The target was an NlpC/P60 family protein from Polyangiaceae: MSHNSEIYQVATSYEGKHIAYGTGPGQLDCSHFVAQVLTKATGAKFDYIQANAFEHSYHFQKVDLPQNGDIVYWHLSPHGHVGIVIDSVQERFIGAQSHGVGTDRYNSSYWKSHGSGPKFLRYIG

The starting binder was a nanobody, numbered sequentially along its chain: QVQLQESGGGLVQAGGSLRLSCAASGRTFNIHRMGWYRQAPGKERELVATIFSDGLLVYADSVRGRFTIARDNAKNTVYLQMNSLNPEDTAVYYCNALWLSSSGGTRAEYWGQGTQVTVSS

The predicted pose of the binder on its target:
């Protein structure tokens, strides 16, 4: 059974929930949002506090072609940015941004221009 | 240490409804999520719906709006209300529970025996 399907389904359950950005009660930043989705989907415990930590984890492999449920990440100062691919055809992801948990397109001109552009990781256990 | 007993499957006409039940027994206090998976002949088992211990509900796209998962904590039972059934819903439905230790160091996954749901056209 693929974990990507479960990661995708948990991630999409947050569409429209309007969770505020941050680290306080009831809030999520980008890395904690992704960690929470992964923990719920897989049962593995993730303690990452910065987006850049996902890239270096043995739980993930870098992939060139995203699938739903993959992590999308950007090398941005100071901590990077991370989200979850929810539509690889329309190139959409869900993540926590300054305006809260929501969706965007990872190949939009904005996101393509940030860092070296989007990179992708696949959970492998 | 956790046993799952499914019930409520059967044969139903397209457009009809069924309600599945899954009762958990044993060491149920650390169940992180409970839910339903299904498997049609020749297909991989897929998630249908789950309810997490914190109340988050998760549905597959194909069932959203038609199926509803609910939990009765007093009975350690989850229910799947299936409305507007179509032949594509025909499958064996399995109850699943994910048990996590309080420290997070141990996980175990439990499955029921499966209950057949058949939707005739």
């Amino acid at each position: 059974m693929s974990h990507n399907s479960e990661i995708y389904q948990v991630a999409t359950s947050y569409e429209g929930k309007h969770i505020a950005y941050g680290t306080g009660p009831g809030q999520l930043d980008c890395s904690h949002f992704v960690a929470q989705v992964l923990t719920k989907a897989t049962g593995a415990k993730f303690d990452y506090i910065q987006a850049n930590a996902f890239e270096h984890s043995y739980h993930f492999q870098k992939v060139d072609l995203p699938q739903n449920g993959d992590i999308v990440y950007w090398h941005l100062s100071p901590h990077g940015h991370v989200g979850i691919v929810i539509d690889s055809v329309q190139e959409r992801f869900i993540g926590a941004q300054s305006h809260g948990v929501g969706t965007d397109r990872y190949n939009s001109s904005y996101w393509k221009s940030h860092g070296s552009g989007p990179k992708f990781l696949r959970y492998i256990g | 240490q956790v046993q799952l007993q499914e019930s409520g499957g059967g044969l139903v006409q397209a457009g009809g409804s069924l309600r599945l039940s899954c009762a958990a027994s044993g060491r149920t206090f650390n169940i992180h999520r409970m839910g339903w998976y299904r498997q049609a002949p020749g297909k991989e088992r897929e998630l249908v719906a789950t309810i997490f211990s914190d109340g988050l509900l998760v549905y597959a796209d194909s069932v959203r709006g038609r199926f509803t998962i609910a939990r009765d904590n007093a009975k350690n039972t989850v229910y799947l209300q299936m409305n507007s059934l179509n032949p594509e819903d025909t499958a064996v439905y399995y109850c699943n529970a994910l048990w996590l230790s309080s420290s997070g160091g141990t996980r175990a996954e439990y499955w029921g025996q499966g209950t057949q749901v058949t939707v005739s056209s």

All structures and outcomes described here were predicted by computation, not measured.

The first trial made the edit R107G in the binder's CDR3, where Arg107 hydrogen-bonded to the backbone of target Thr42. Judged against the starting design, the variant's predicted hold on the target was firmer. Gly107 bonded to Thr42 backbone to backbone, and binder His32 and Leu98 gained contacts, although some others were lost. Removing the long side chain may have let the two main chains approach more easily. This variant became the template, the best design so far and the basis for further edits.

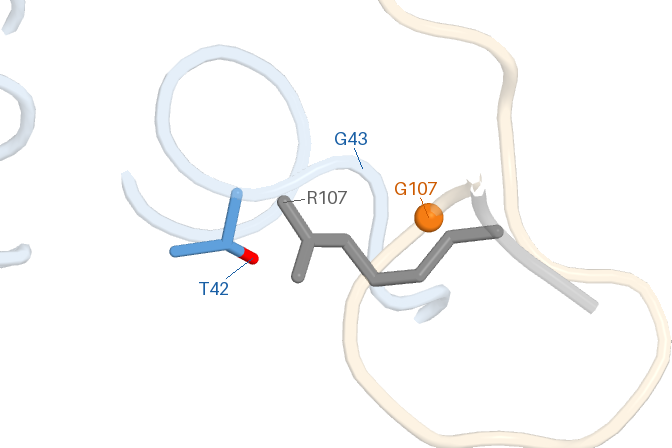
R107G beside target Thr42 and Gly43, with the old binder laid onto the new pose, the old side chain gray, the new residue orange and the target blue. These views use one predicted model apiece and draw its polar contacts as dashes; only those that persist from model to model count as bonds in the text.

The second trial, L98Y, replaced a CDR3 leucine that rested against target Thr42 and Gly43. Predicted binding went down relative to the template. Tyr98 hydrogen-bonded to the Gly43 backbone but left Thr42, the pose shifted, and binder His32 and Arg33 lost bonds to the target backbone. The ring was probably too bulky to fit without moving the binder, and Leu98 was kept.

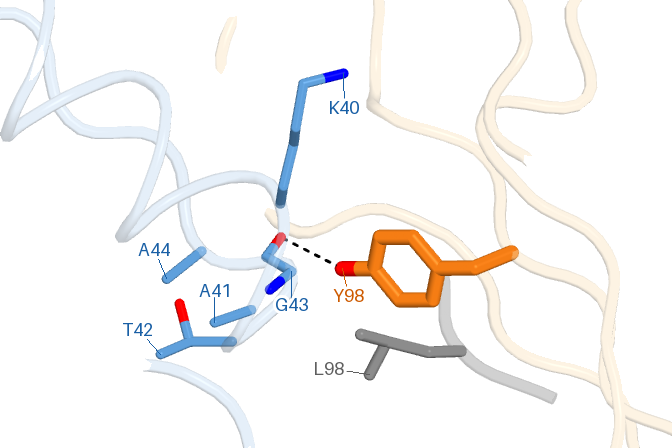
L98Y beside the target stretch from Lys40 to Ala44.

The third trial combined two CDR3 edits, L100I/T106S. Leu100 lay against target Gly43 and Lys45, while Thr106 hydrogen-bonded to target Tyr123. With this pair, affinity was expected to stay about where it was. Ile100 exchanged Gly43 for target Thr39, and Ser106 kept the bond to Tyr123. Both edits preserved the character of the side chain, which may explain the lack of effect. Neither was carried forward.

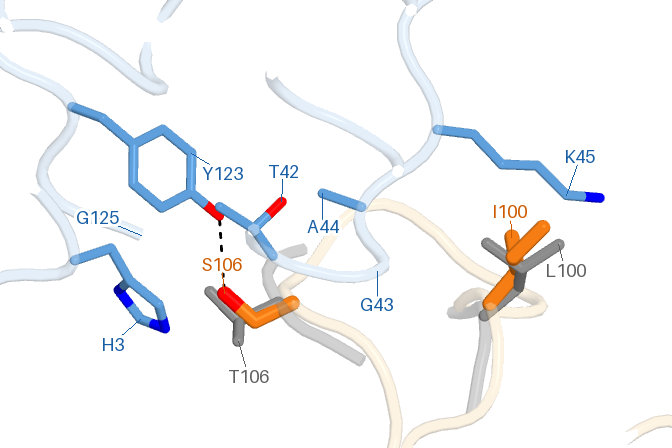
L100I/T106S with target residues including Gly43, Lys45 and Tyr123.

In the fourth trial, F52K altered a CDR2 phenylalanine that packed against target Lys40. The variant's computed affinity was far lower than the template's. No reliable bound arrangement emerged, so new contacts could not be assigned. An aromatic ring can cover the hydrocarbon stem of a lysine, and the edit presumably removed that cover while bringing two positive charges together. Phe52 stayed.

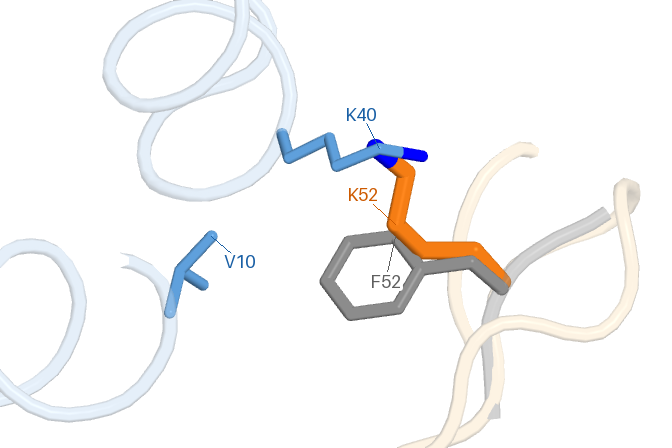
F52K laid onto the template's pose, near target Val10 and Lys40.

The fifth trial was D54Y/G105L. Asp54 in CDR2 formed a salt bridge with target Lys40, whereas Gly105 in CDR3 only grazed target Gly43, Ala44, His59 and Tyr123. Against the template, the modelled hold was far looser, and the binder could not be placed with confidence. Tyrosine could not supply the negative charge, and leucine might have crowded the loop, but the two effects could not be separated. Both edits were dropped.

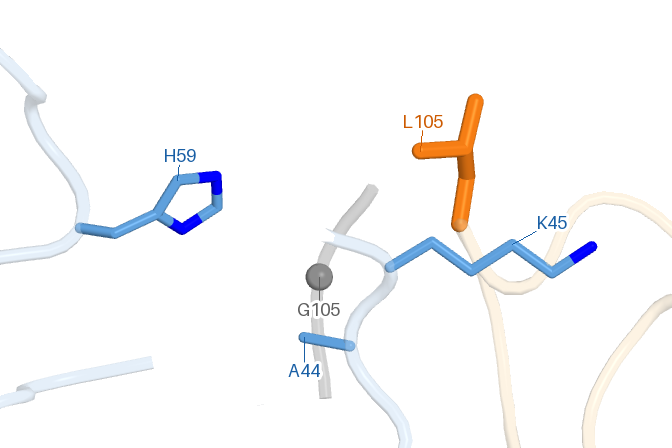
G105L laid onto the template's pose, near target Ala44, Lys45 and His59.

The sixth trial, L98F/S101G, changed the leucine lying on target Thr42 and Gly43 and a CDR3 serine whose backbone bonded to that of Gly43. Predicted binding fell far below the template's. Phe98 touched only Gly43, Gly101 made no steady contact, and binder His32 and Arg33 lost their bonds to the target backbone. The same CDR1 losses had accompanied L98Y, suggesting that a ring fitted poorly at position 98, though this pair did not isolate it. The template was unchanged.

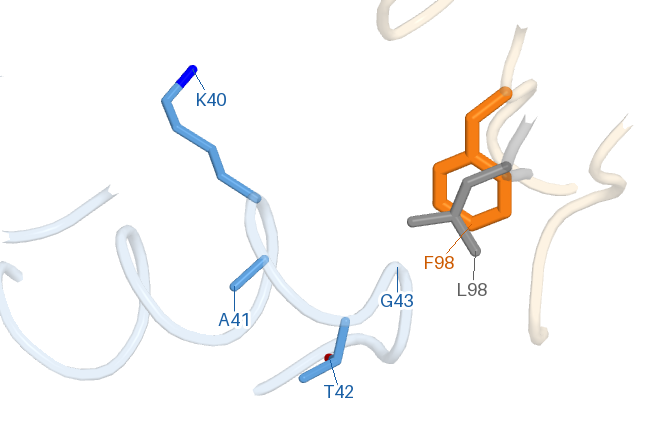
L98F beside target Lys40, Ala41, Thr42 and Gly43.

The seventh trial introduced H32F/T106N. In CDR1, His32 hydrogen-bonded to the backbone of target Thr39 and leaned on Lys40, while binder Thr106 bonded to target Tyr123. After these edits, affinity was expected to increase. Phe32 packed against both Thr39 and Lys40, and Asn106 bonded to target His3 as well as Tyr123. Binder Arg33, Leu56 and Asp61 also regained contacts with target Lys40, Tyr14 and Tyr8, respectively. Either nonpolar packing on the helix end or the added hydrogen bonding could have helped, and both edits entered the template.

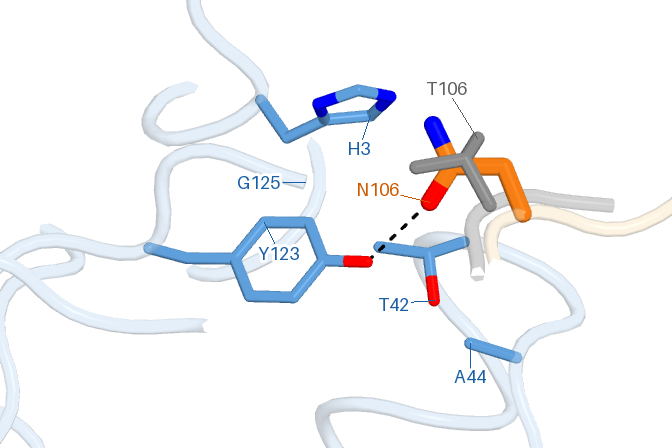
T106N with target residues including His3 and Tyr123.

The eighth trial, F32N, exchanged the ring covering target Thr39 and Lys40 for a small amide. With this edit, the binder was predicted to grip the target worse than the template did. Asn32 hydrogen-bonded to the backbones of both residues, but binder Val58, Asp61 and Leu100 each lost a contact. Polar groups must shed water to bond, so the new bonds probably repaid less than the ring's packing had. Phe32 was retained.

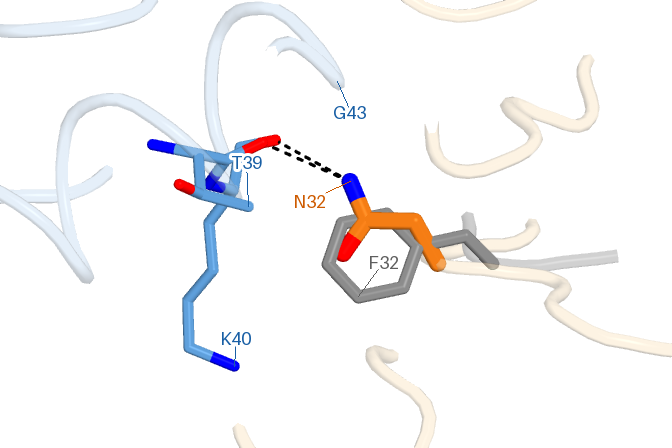
F32N beside target Thr39, Lys40 and Gly43.

The ninth trial made L100R/N106S in CDR3, where Leu100 touched target Gly43 and Lys45, and Asn106 bonded to target His3 and Tyr123. The variant's modelled affinity was lower than the template's. Arg100 lay against target Thr39 instead, Ser106 merely brushed Gly43 and Ala44, and binder Gly107 lost its backbone bond to target Thr42. A positive charge near Lys45 may have been unfavorable, although the pair left the cause uncertain. The variant was set aside.

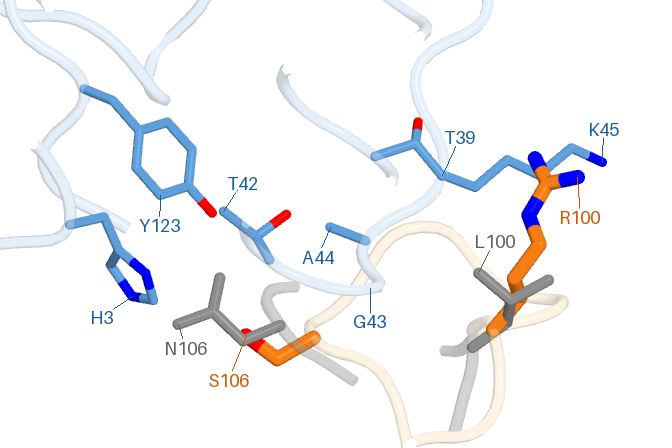
L100R/N106S with target residues including His3, Thr39, Lys45 and Tyr123.

The tenth trial was S101G/N106S. Binder Ser101 shared a backbone hydrogen bond with target Gly43, and Asn106 reached target His3 and Tyr123. Judged against the template, the predicted hold was firmer. Gly101 kept the Gly43 bond, but Ser106 only skimmed the target, and binder Arg33 and Gly107 lost bonds to the target backbone between Lys40 and Thr42. These contacts did not explain the gain, though smaller residues may have let the loop settle with less strain. Both edits were carried forward, even though each had earlier belonged to a lower-ranked pair.

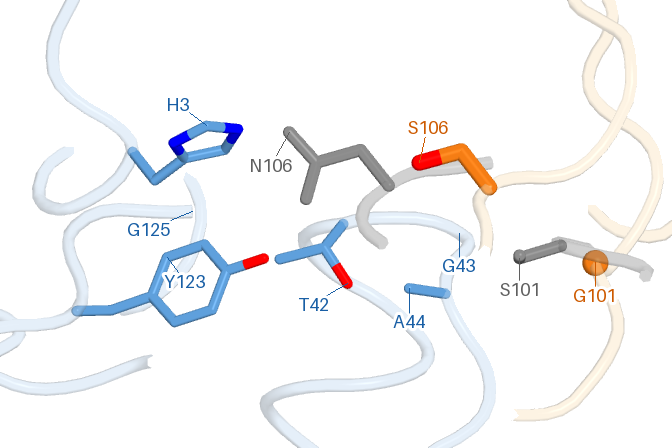
S101G/N106S with target residues including His3, Thr42, Gly43 and Tyr123.

The eleventh trial, L100Y, replaced a leucine that now rested on target Gly43 alone. Computed binding dropped sharply from that of the template. Tyr100 lay against target Thr39 and Lys45 instead. Binder Arg33 regained a bond to target Ala41 but lost the salt bridge it made to Glu6 in the template, and binder Leu56 left target Lys17. Accommodating the larger ring apparently disturbed distant parts of the interface, and Leu100 remained.

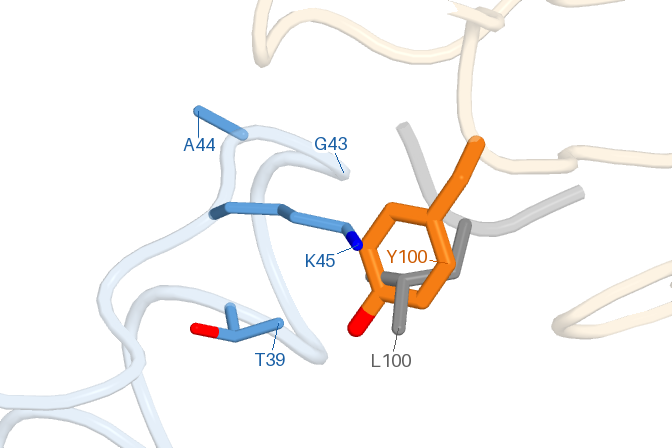
L100Y beside target Thr39, Gly43, Ala44 and Lys45.

The twelfth trial tested L56W/G104Q. Leu56 in CDR2 nestled among target Tyr14, Lys17 and Lys40, while Gly104 in CDR3 scarcely reached target Lys45. With these edits, the binder was predicted to grip less well. Trp56 kept the leucine's partners and added a hydrogen bond to target Ser13, and Gln104 made no lasting contact. However, binder Phe32 lost its packing and Asp54 its salt bridge. The large indole may have displaced them from Lys40, although an effect of Gln104 could not be excluded. Neither edit was kept.

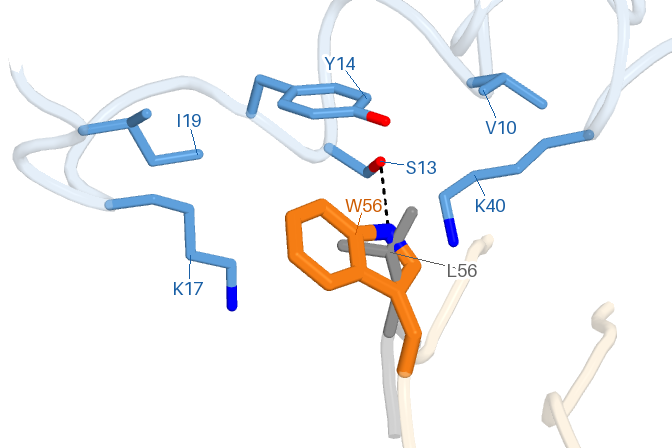
L56W with target residues including Ser13, Tyr14, Lys17 and Lys40.

The thirteenth trial, D54W/G101Q, changed the aspartate paired with target Lys40 and the glycine bonded to the backbone of target Gly43. Affinity was expected to decrease greatly, and no dependable complex was obtained. Loss of the salt bridge was a plausible cause, as with D54Y/G105L. Both variants also replaced a CDR3 glycine, however, so neither isolated the role of Asp54. The template stood.

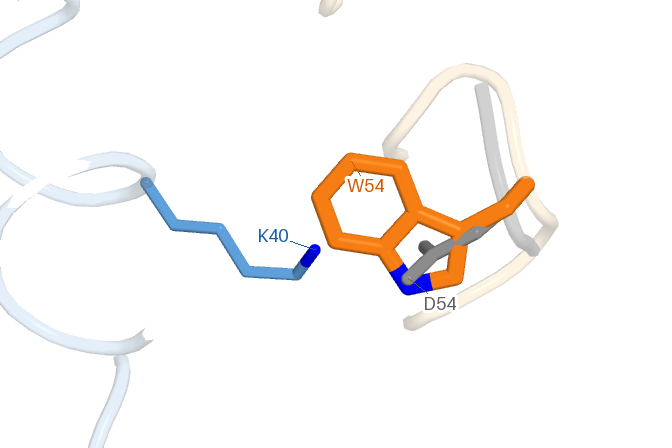
D54W laid onto the template's pose, near target Lys40.

In the fourteenth trial, L56F alone replaced the leucine among target Tyr14, Lys17 and Lys40. The binder's modelled grip was far worse than the template's, and its position on the target was left uncertain. Phenylalanine is also hydrophobic, so the site seemed to prefer leucine's branched shape to a flat ring. Size alone was an unlikely explanation, since the variant carrying the larger tryptophan had suffered less. Leu56 was retained.

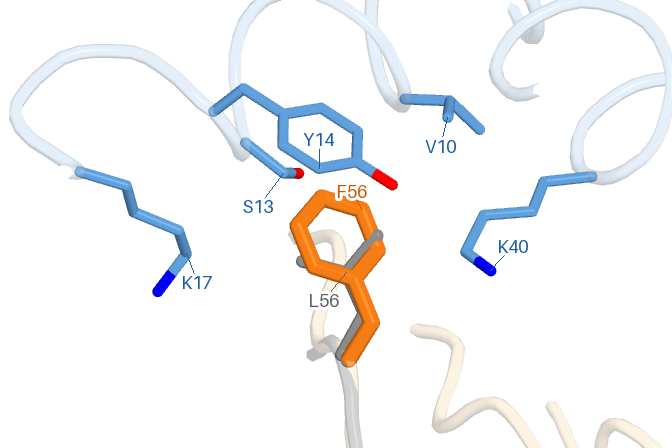
L56F laid onto the template's pose, near target residues including Tyr14, Lys17 and Lys40.

The fifteenth trial, F52V, put valine in place of the ring lying against target Lys40. The variant's predicted affinity was much lower than the template's, with no trustworthy pose to inspect. Valine added no charge, so repulsion could not account for both this result and that of F52K. The position more likely needed the reach and broad face of Phe52, which was kept.

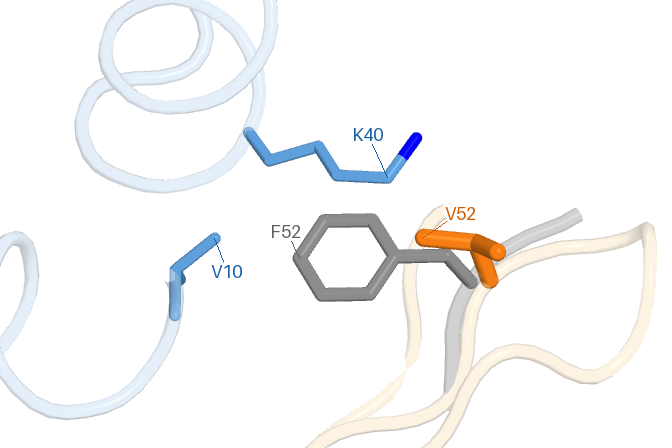
F52V laid onto the template's pose, near target Val10 and Lys40.

The sixteenth trial, F52N/A108E, changed the same ring on target Lys40 together with a CDR3 alanine that had no consistent target contact. Judged against the template, the computed hold was far looser, and no convincing binding mode appeared. Loss of the ring would fit the other edits at position 52, although Glu108 might have contributed. Both edits were discarded.

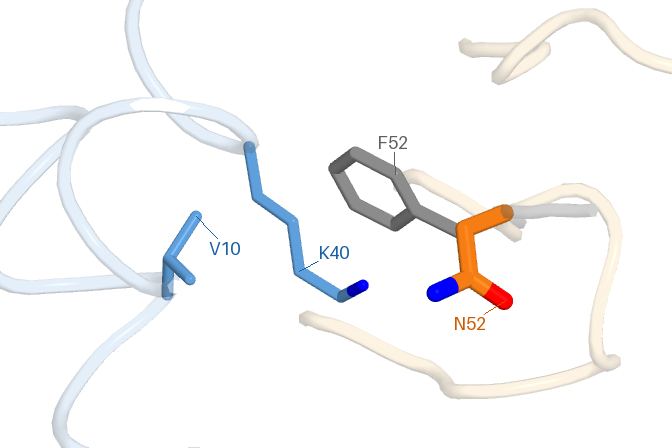
F52N laid onto the template's pose, near target Val10 and Lys40.

The best design overall was therefore that of the tenth trial, which differed from the start by H32F/S101G/T106S/R107G. Its predicted binding was far better than the starting design's, and its interface was modelled with moderate confidence.

Its sequence was: QVQLQESGGGLVQAGGSLRLSCAASGRTFNIFRMGWYRQAPGKERELVATIFSDGLLVYADSVRGRFTIARDNAKNTVYLQMNSLNPEDTAVYYCNALWLGSSGGSGAEYWGQGTQVTVSS

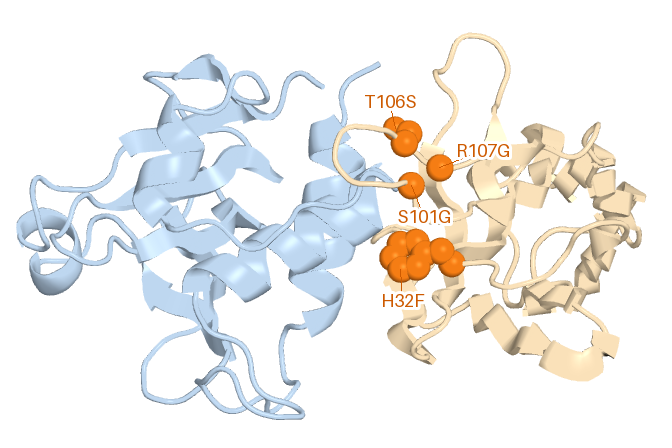
The whole final complex, with the target pale blue, the binder pale orange and the side chains that differ from the start as orange spheres.

Taken together, the predictions favored a binder that surrounded target Lys40 with phenylalanines at positions 32 and 52, a leucine at 56 and an aspartate at 54. Single edits supported the three nonpolar residues, whereas the case for the acid rested on paired edits. Along the target loop at Gly43, they favored leucines at binder positions 98 and 100, with glycines at 101 and 107 making backbone hydrogen bonds, though only the glycine at 107 was tested alone. Binder Arg33, Tyr37, Leu47, Leu57, Val58 and Asp61 lined the target helix from Glu6 to Ser13 but were never varied.

The changes to avoid, by these predictions, were removing the ring at binder position 52, putting a small polar residue at 32, and placing aromatic side chains at 56, 98 or 100. An added hydrogen bond was no guarantee of better predicted binding, and close nonpolar fit and main-chain pairing appeared to suit this surface better.